# Reading a Nanobody Interface, One Edit at a Time

Some protein surfaces offer a binder one easy handle, but this one offers two that have to be gripped together. A greasy strip needs to be covered by side chains that shun water, while charged groups of both signs sit close by and need partners of opposite charge. A binder that is all oil leaves the charges unanswered, and one that is all charge leaves the strip exposed.

The target is a DUF4248 domain-containing protein from Bacteroides, and the binder is a nanobody, a single antibody domain. Every structure and every change in binding described here is a model's plausible estimate, not a laboratory measurement.

Target sequence: MREEEMTEHPFELRSYGKRELAAKYNPRISADSAVKMLNRWIKMKPGLSEALEKTGLNPRAKCYTPAQVRLIVEALGAP

Starting nanobody sequence: EVQLVESGGGLVQPGGSLRLSCTASGMIRSIDIMGWYRQAPGNQRELAATIRSDGTLTYADSVKGRFTISRDKNTVYLQMNSLKPEDTAVYYCHLLAELSDGRIYYYWGQGTQVTVSS

Folding the sequences together gives this model.
Amino acid sequence: MREEEMTEHPFELRSYGKRELAAKYNPRISADSAVKMLNRWIKMKPGLSEALEKTGLNPRAKCYTPAQVRLIVEALGAP
Amino acid sequence: EVQLVESGGGLVQPGGSLRLSCTASGMIRSIDIMGWYRQAPGNQRELAATIRSDGTLTYADSVKGRFTISRDKNTVYLQMNSLKPEDTAVYYCHLLAELSDGRIYYYWGQGTQVTVSS
Repeated sequence: MREEEMTEHPFELRSYGKRELAAKYNPRISADSAVKMLNRWIKMKPGLSEALEKTGLNPRAKCYTPAQVRLIVEALGAP
Repeated sequence: EVQLVESGGGLVQPGGSLRLSCTASGMIRSIDIMGWYRQAPGNQRELAATIRSDGTLTYADSVKGRFTISRDKNTVYLQMNSLKPEDTAVYYCHLLAELSDGRIYYYWGQGTQVTVSS
């Protein structure tokens, strides 16, 4: 077949730990550094912090809900 | 299990037009989102255009009025008119789908190069 029948690795839409998701975006750095980087990207993306607040994002929670993951991935692209 | 076949890219002069297409196949129960992201060298990926299953269209501000997205079943089309050098990028077909196993995934194509240059 001459045209490419390829997909990149799929990304499952589900709940993720904050460290788990961050490590997927930055797999070659420490989990602590990855979380800081992901938080920075979220703050930098116009409208994303506000959208996450509307979902009831708890800054002390260890996980993102599927709805929050959807917002992040739609804004930043999949890891 | 899911395959994306992308076509329609290439080299075009400023002011020209291209039409991208992407067809999804595999064990797909339903597709919620289809469209494209794009990435120029040195830049972050950005949404270019998407169409949701409820008919909602989303365009990046930089392409509104020039790009038109449409969908026919599992094929999505992006008509790109009045192309500018800043539209030069790799365009990645994008999919949010529920598979037959009930799990929900994002998929990305391999990308197609669009180059707008005199």

Residues are counted straight along each chain, not by an antibody numbering scheme. On the target, a loop supplies Pro10, Phe11, Glu12 and Leu13, and a nearby helix supplies Arg70, Val73 and Glu74. The chain end, around Gly77 and Ala78, completes the site.

The starting nanobody meets this surface mainly with its third binding loop, CDR3. Its Tyr105 and Tyr107 lie against target Pro10, and its Tyr106 reaches target Phe11, Leu13, Val73 and Glu74. Binder Arg103 forms a salt bridge with target Glu12, and Asp32, in CDR1, forms one with target Arg70.

## 1. Leu57→Ile

Leu57 sits in CDR2 of the binder and had no lasting contact with the target. The edit swapped it for Ile, a side chain of the same size and greasiness but a different branching. The design scored level with the starting nanobody, so the edit was not kept. Ile57 made no lasting contact either. A backbone hydrogen bond between binder Trp108 and target Glu8 disappeared, with little apparent effect on the prediction. A near-neutral result is what one might expect from a mild swap away from the contact surface.

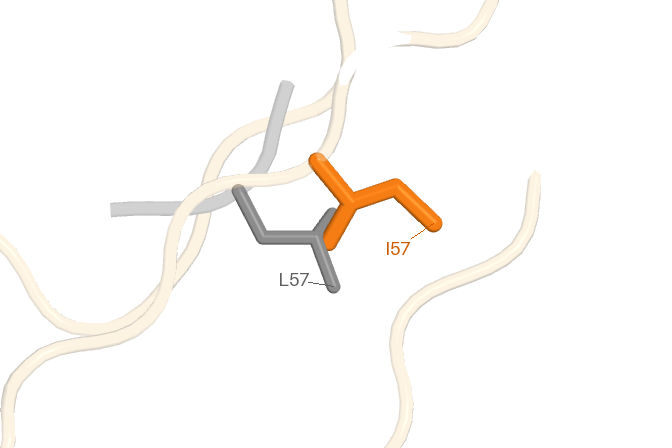
Binder Leu57→Ile, with the old side chain in gray and the new one in orange; no target residue, which would be blue, is close enough to be drawn. Dashes in these pictures mark polar contacts in a single prediction; the text goes by what most predictions agree on, which may be fewer bonds.

## 2. Tyr105→Ile and Tyr107→Met

Both residues belong to CDR3. Tyr105 lay against target Pro10 and Glu12, and Tyr107 against target Pro10. This design was predicted to bind far more weakly than the best design so far, which was still the starting nanobody, and it was dropped. The model could not place either new side chain with confidence, so there are no new contacts to compare. A likely reason is the loss of two aromatic rings, which tend to stack well on proline, though the pair cannot be separated here.

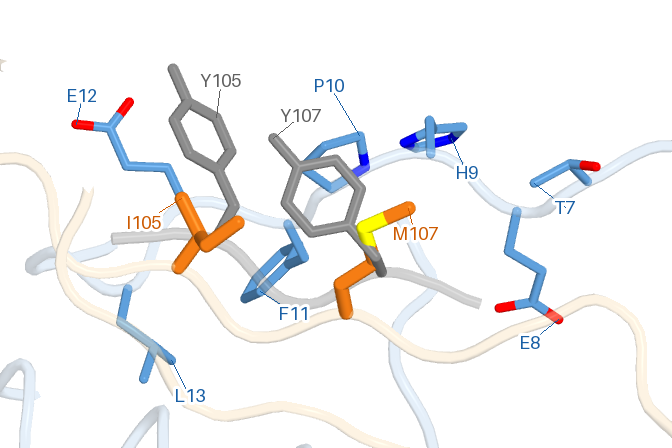
Binder Tyr105→Ile and Tyr107→Met, near target Pro10, Phe11 and Glu12.

## 3. Ile33→Ser, Tyr105→Trp and Tyr106→Phe

Ile33, in CDR1, only grazed target Arg70 and Glu74. Tyr105 lay against target Pro10 and Glu12. Tyr106 touched target Phe11, Leu13, Val73 and Glu74, with a hydrogen bond to Glu74 and a backbone-to-backbone one to Phe11. Together, the three edits were predicted to strengthen binding, and this became the best design so far. Ser33 formed a hydrogen bond with target Arg70, and Trp105 added target Phe11 to its contacts. Phe106 gave up Glu74 but gained Arg70, which binder Leu96 now touched as well. Contacts from binder Leu4 and Trp108 were lost. The polar Ser33 may suit the charged Arg70 better than Ile did, but nothing here divides the credit among the three.

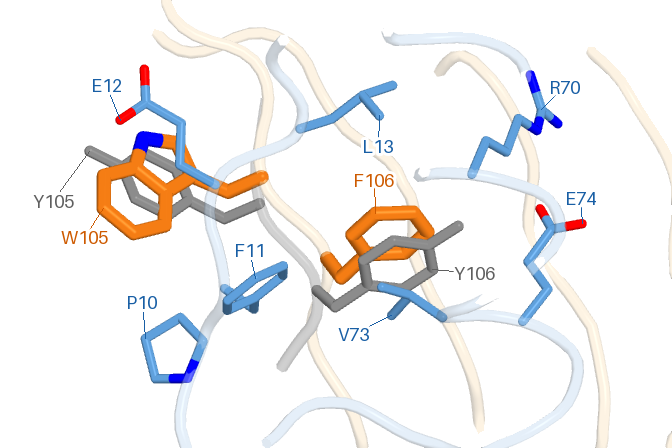
Binder Tyr105→Trp and Tyr106→Phe, near target Phe11, Leu13, Arg70 and Val73.

## 4. Ile104→Val and Phe106→Tyr

Ile104, in CDR3, packed against target Leu13 and shared a backbone hydrogen bond with it. Phe106 covered target Phe11, Leu13, Arg70 and Val73. Predicted affinity decreased, and the best design so far stayed in place. Val104 kept both of Ile104's contacts, while Tyr106 held on to target Phe11 and Val73 but lost Leu13 and Arg70. The narrower coverage at position 106 is the likelier cause, although Val104 cannot be cleared by this design alone.

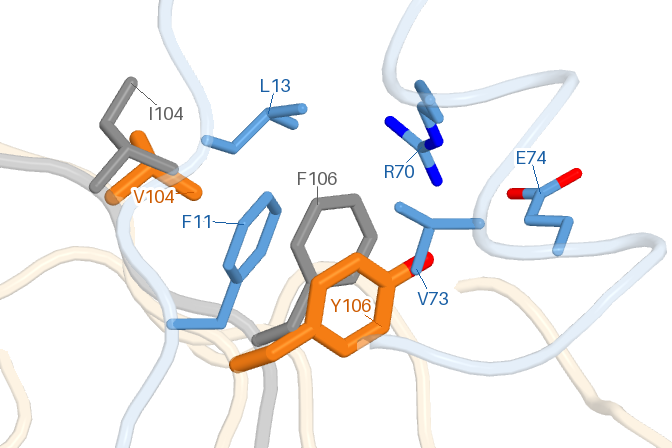
Binder Ile104→Val and Phe106→Tyr, near target Phe11, Leu13, Arg70 and Val73.

## 5. Ile104→Phe and Phe106→Val

The same two positions changed again, this time with the large side chain moved from 106 to 104. Ile104 had packed on target Leu13, and Phe106 on target Phe11, Leu13, Arg70 and Val73. The design scored far below the best so far and went no further. Both backbone hydrogen bonds survived, but Phe104 no longer packed on Leu13, and Val106 reached only Val73. Size seems to have been in the wrong place at both positions, and the two effects remain tangled.

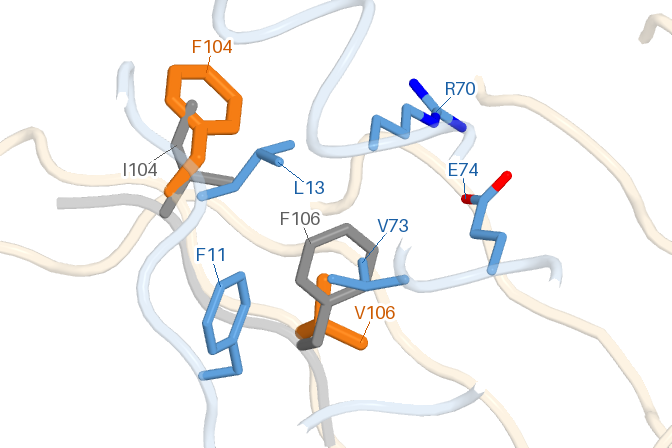
Binder Ile104→Phe and Phe106→Val, near target Phe11, Leu13, Arg70 and Val73.

## 6. Phe106→Leu

Here position 106 changed alone. Phe106 touched target Phe11, Leu13, Arg70 and Val73, and the edit replaced its ring with a smaller, still greasy side chain. Binding was predicted to weaken greatly, so Phe106 stayed. Leu106 kept the backbone hydrogen bond and the contact with target Phe11, but nothing else. Binder Tyr37 also lost its hydrogen bond to the backbone of target Glu74. Greasiness alone was apparently not enough at this position, which seems to need the breadth of an aromatic ring.

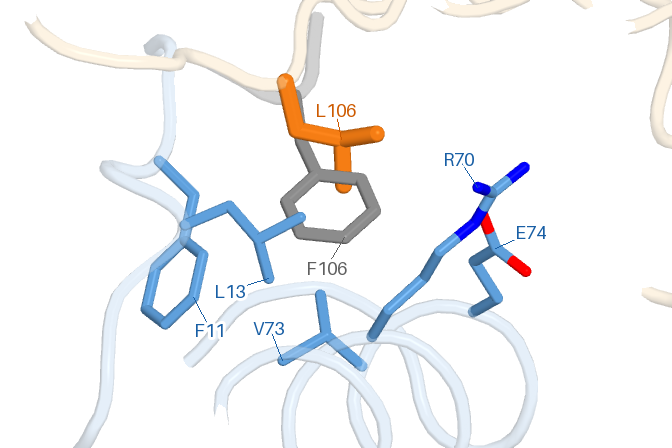
Binder Phe106→Leu, near target Phe11, Leu13, Arg70 and Val73.

## 7. Arg52→Asp and Tyr107→Ile

Arg52, in CDR2, sat close to target Arg70, two positive charges side by side. Tyr107 lay against target Pro10. On charge alone, Asp52 might look like an improvement, yet this design scored far below the best so far and was set aside. Neither new side chain could be placed reliably. Losing the aromatic ring beside Pro10 may explain much of the drop, and the effect of Asp52 by itself stays unknown.

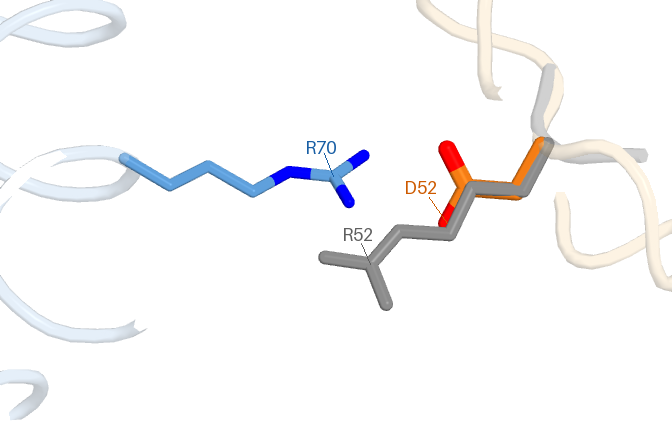
Binder Arg52→Asp, laid onto the earlier design's pose, near target Arg70.

## 8. Ile104→Val, Trp105→Tyr and Phe106→Tyr

Three neighbors in CDR3 changed at once. Ile104 held target Leu13, Trp105 covered target Pro10, Phe11 and Glu12, and Phe106 spanned target Phe11, Leu13, Arg70 and Val73. The design was predicted to bind more weakly, so the best so far was unchanged. Val104 matched Ile104's contacts. Tyr105 kept only Glu12, and Tyr106 exchanged Arg70 for a hydrogen bond with target Glu74. The smaller contact made by Tyr105 may have contributed, but the three edits cannot be told apart.

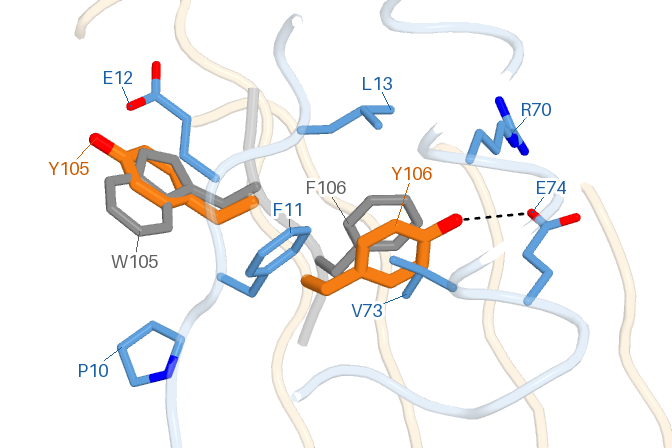
Binder Trp105→Tyr and Phe106→Tyr, near target Pro10, Phe11, Glu12 and Leu13.

## 9. Asp32→Glu and Leu96→Asp

Asp32 formed a salt bridge with target Arg70. Leu96, in CDR3, packed on target Leu13 and Arg70. The first edit kept the negative charge on a longer side chain, and the second put a charge in place of a greasy group. Predicted affinity fell sharply, and neither edit was carried forward. With no dependable placement for Glu32 or Asp96, the contacts say little. An acid facing the greasy Leu13 is a plausible culprit, though the longer Glu32 could also have done harm.

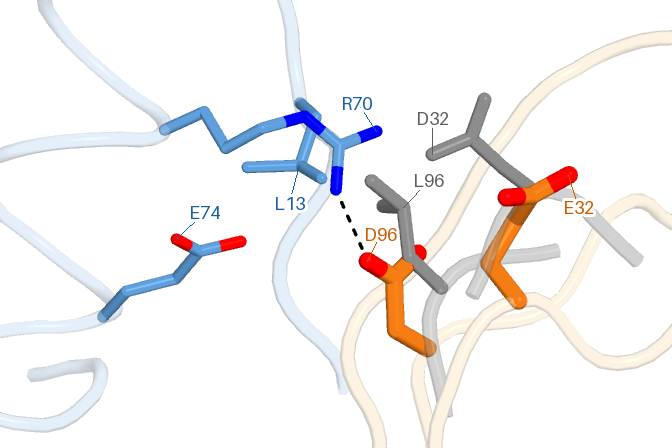
Binder Asp32→Glu and Leu96→Asp, near target Leu13, Arg70 and Glu74.

## 10. Leu96→Ser and Arg103→Tyr

Leu96 again packed on target Leu13 and Arg70, and Arg103, in CDR3, formed its salt bridge with target Glu12. Replacing them with a small polar residue and an uncharged aromatic one gave a design that scored far below the best so far, which remained as it was. The model was unsure where both new side chains lay. Tyr103 cannot offer the positive charge that answered Glu12, and this may be a main part of the loss, but Ser96 changed alongside it.

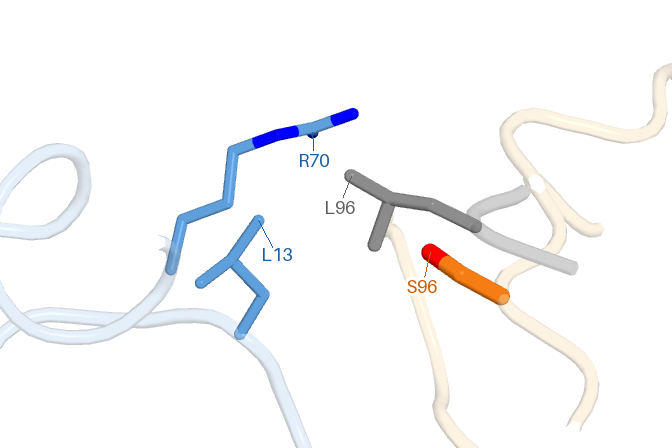
Binder Leu96→Ser, near target Leu13 and Arg70.

## 11. Ser33→Gly, Arg103→Tyr and Phe106→Ser

Ser33 had a hydrogen bond with target Arg70, Arg103 a salt bridge with target Glu12, and Phe106 its broad contact with target Phe11, Leu13, Arg70 and Val73. All three edits removed the group making the contact. The design was predicted to bind far more weakly and was abandoned. None of the new residues had a trustworthy position. Losing a charge partner and a large ring together would be expected to cost binding, but the share of each cannot be assigned.

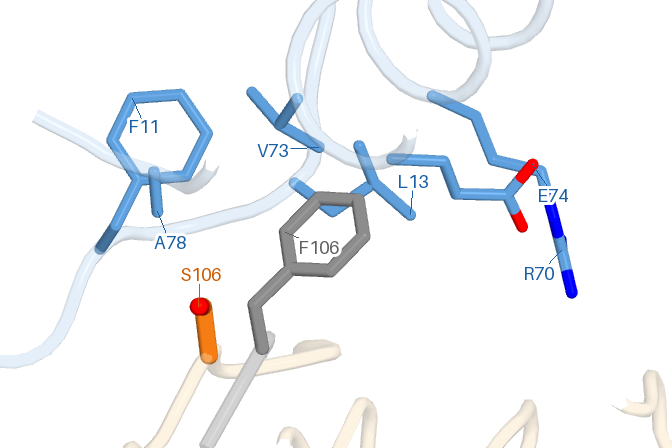
Binder Phe106→Ser, near target Phe11, Leu13, Arg70 and Val73.

## 12. Phe106→Tyr

This design isolated an edit already seen in company. Phe106 touched target Phe11, Leu13, Arg70 and Val73, and Tyr adds only a hydroxyl group to the same ring. Even so, the design scored below the best so far, and Phe106 was retained. Tyr106 kept Phe11, Leu13 and Val73, lost Arg70, and gained a hydrogen bond with target Glu74. The contacts do not settle why that exchange was unfavorable; perhaps the added polar group fitted poorly in these surroundings.

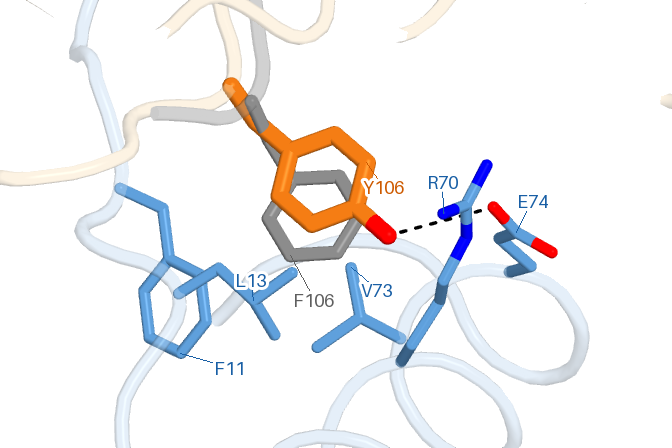
Binder Phe106→Tyr, near target Phe11, Leu13, Arg70, Val73 and Glu74.

## 13. Leu96→Ala and Phe106→Tyr

The same Tyr106 returned, now with a second edit. Leu96 packed on target Leu13 and Arg70, and Phe106 on target Phe11, Leu13, Arg70 and Val73. This pair was predicted to strengthen binding and became the best design so far. Ala96 made no lasting contact, but the whole binder shifted on the target. Tyr106 now touched Phe11, Leu13, Val73 and Ala78, and binder His94 formed a hydrogen bond to the backbone of Ala78. Binder Tyr37 and Trp108 gained contacts with target Leu76 and Gly77. Since Tyr106 alone had scored lower, Leu96→Ala made the difference in its presence, probably because the smaller side chain left room for the shift.

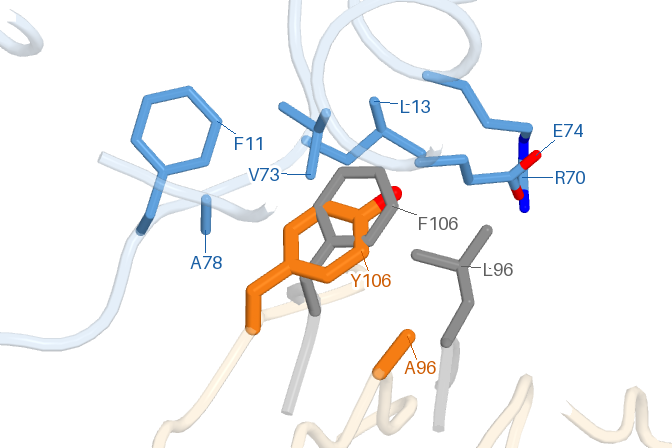
Binder Leu96→Ala and Phe106→Tyr, near target Phe11, Leu13, Val73 and Ala78.

## 14. His94→Asp and Tyr106→Phe

In the shifted pose, His94 of CDR3 packed on target Ala78 and hydrogen-bonded to its backbone. Tyr106 covered target Phe11, Leu13, Val73 and Ala78. Changing both caused a large drop in predicted affinity, and the best design so far kept His94 and Tyr106. Phe106 preserved all of Tyr106's contacts, but Asp94 had no steady one. Binder Tyr37 and Trp108 also lost contacts around target Leu76, Gly77 and Ala78. The contacts point toward the loss of His94, whose ring is larger than the Asp side chain, without proving it.

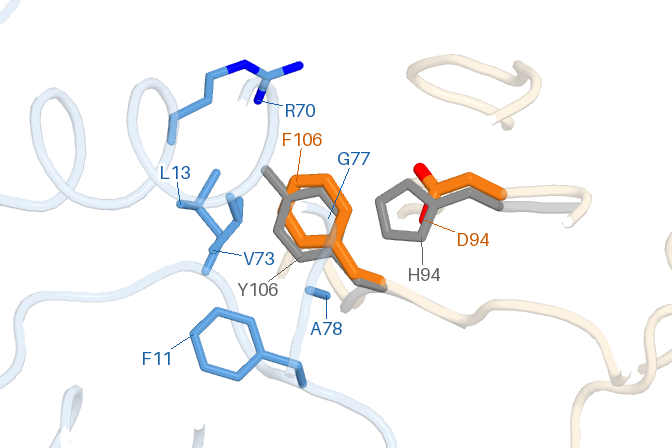
Binder His94→Asp and Tyr106→Phe, near target Phe11, Leu13, Gly77 and Ala78.

## 15. Ile104→Pro, Tyr106→Phe and Tyr107→Phe

Ile104 was holding target Leu13 through packing and a backbone hydrogen bond. Tyr106 covered target Phe11, Leu13, Val73 and Ala78, and Tyr107 rested on target Pro10. With all three changed, the design scored far below the best so far and was discarded. No new side chain was placed with confidence. Proline restricts the backbone, which may not suit a position that relied on a backbone hydrogen bond. The two Phe edits, each removing a hydroxyl group, cannot be judged separately.

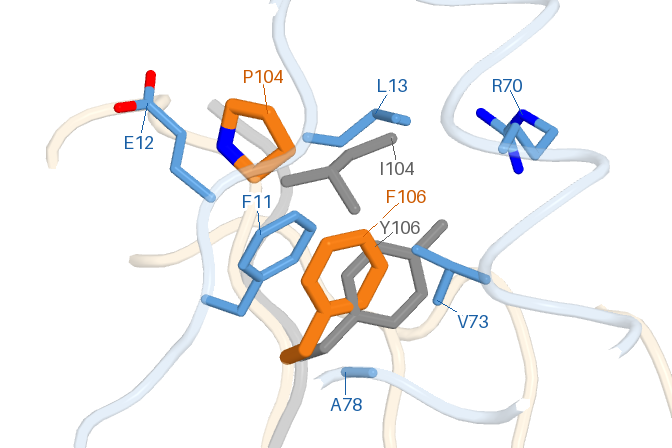
Binder Ile104→Pro and Tyr106→Phe, laid onto the earlier design's pose, near target Phe11, Leu13, Val73 and Ala78.

## 16. Tyr107→Thr

Tyr107, near the end of CDR3, lay against target Pro10, and this time it changed alone. Thr is much smaller and has no ring. The design was predicted to bind far more weakly, so Tyr107 remained. Thr107 had no well-defined position in the model. It is probably too small to replace the broad aromatic surface that had covered the proline.

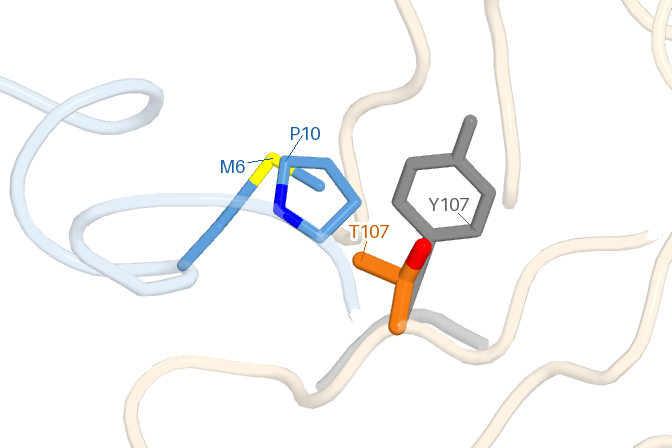
Binder Tyr107→Thr, near target Met6 and Pro10.

## 17. Arg52→Tyr, Ile104→Val and Tyr106→Lys

In the best design so far, Arg52 formed a salt bridge with target Glu74. Ile104 held target Leu13, and Tyr106 touched target Phe11, Leu13, Val73 and Ala78. Changing all three produced a steep predicted loss, and none was adopted. The new side chains had no reliable placement. A charged Lys among mostly greasy target residues is a likely problem, yet the missing salt bridge from Arg52 could matter too.

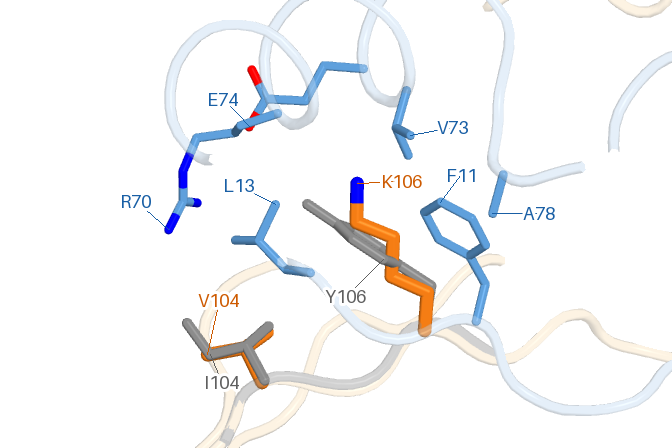
Binder Ile104→Val and Tyr106→Lys, laid onto the earlier design's pose, near target Phe11, Leu13, Val73 and Ala78.

## 18. Trp105→Tyr

Trp105 packed on target Pro10, Phe11 and Glu12. The edit exchanged its double ring for the smaller, more polar ring of Tyr. Predicted affinity increased, and Tyr105 entered the best design so far. It still touched target Pro10 and Glu12 but no longer Phe11. One contact fewer does not explain a gain; possibly the smaller ring simply fits better in the shifted pose.

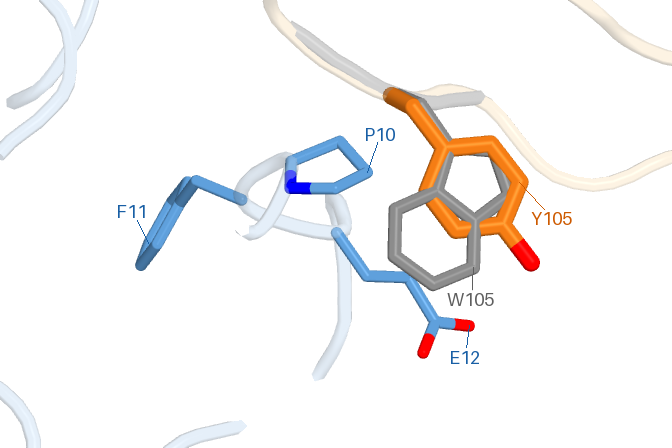
Binder Trp105→Tyr, near target Pro10, Phe11 and Glu12.

## 19. Tyr107→Ile

Tyr107 still lay against target Pro10, and Ile replaced it with a branched, greasy side chain that has no ring. The design scored far below the best so far, and Tyr107 was kept. Ile107 did remain against Pro10, so touching the proline was evidently not sufficient. The flat aromatic face of Tyr is the most likely missing ingredient.

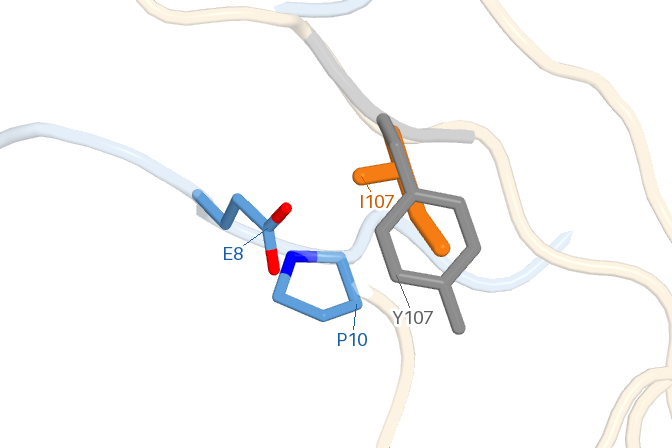
Binder Tyr107→Ile, near target Glu8 and Pro10.

## The final design

The best design overall is the one that gained Tyr105 in design 18. It is predicted to bind far more strongly than the starting nanobody, yet differs from it at only two positions, Ile33→Ser and Leu96→Ala. Positions 105 and 106 both changed along the way and returned to Tyr.

Final nanobody sequence: EVQLVESGGGLVQPGGSLRLSCTASGMIRSIDSMGWYRQAPGNQRELAATIRSDGTLTYADSVKGRFTISRDKNTVYLQMNSLKPEDTAVYYCHLAAELSDGRIYYYWGQGTQVTVSS

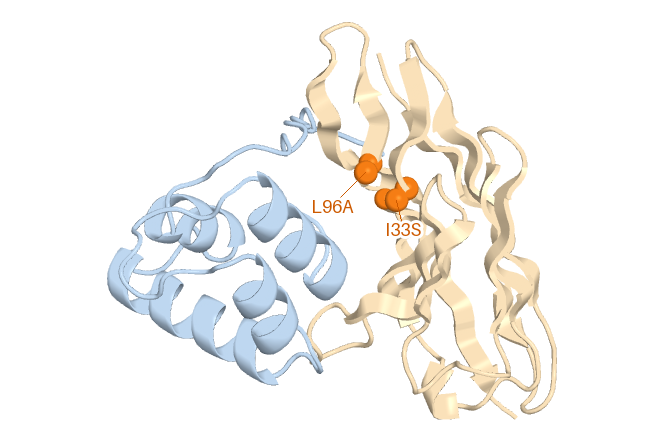
The whole final complex, with the target in pale blue, the binder in pale orange, and the side chains that differ from the start as orange spheres.

## What this target wants from a binder

The predictions favor an aromatic row along CDR3. Position 107 is the clearest case: Tyr against target Pro10 was favored, and Thr or Ile alone was heavily penalized. Phe was tried there only beside other edits, so the value of the hydroxyl group is open. Position 106 also favors a ring, over target Phe11, Leu13 and Val73, since Leu alone was far worse. Phe was preferred to Tyr while Leu96 was present, but the best design pairs Tyr106 with Ala96. At 105, Tyr was preferred to Trp in the shifted pose.

Around that row, the predictions favor a small residue at 96, where Ala beside Tyr106 allowed a better-scoring pose. They also favor keeping Ile104 against target Leu13. Phe and Pro at 104 appeared only in designs that fell far, and Val's own effect was never isolated. His94, which reaches target Ala78, looks worth keeping, though its one replacement came with a second edit.

Charges should be matched: binder Arg103 with target Glu12, Asp32 with Arg70, and Arg52 with Glu74. Every change at these positions was combined with others, so this advice is more tentative. Ser33 arrived in a favorable group, but its own share is unknown, and neither it nor Ala96 makes a steady contact in the final model. The broader lesson is that a side chain can help by making room as well as by touching the target, and that the best choice at one position can depend on its neighbor.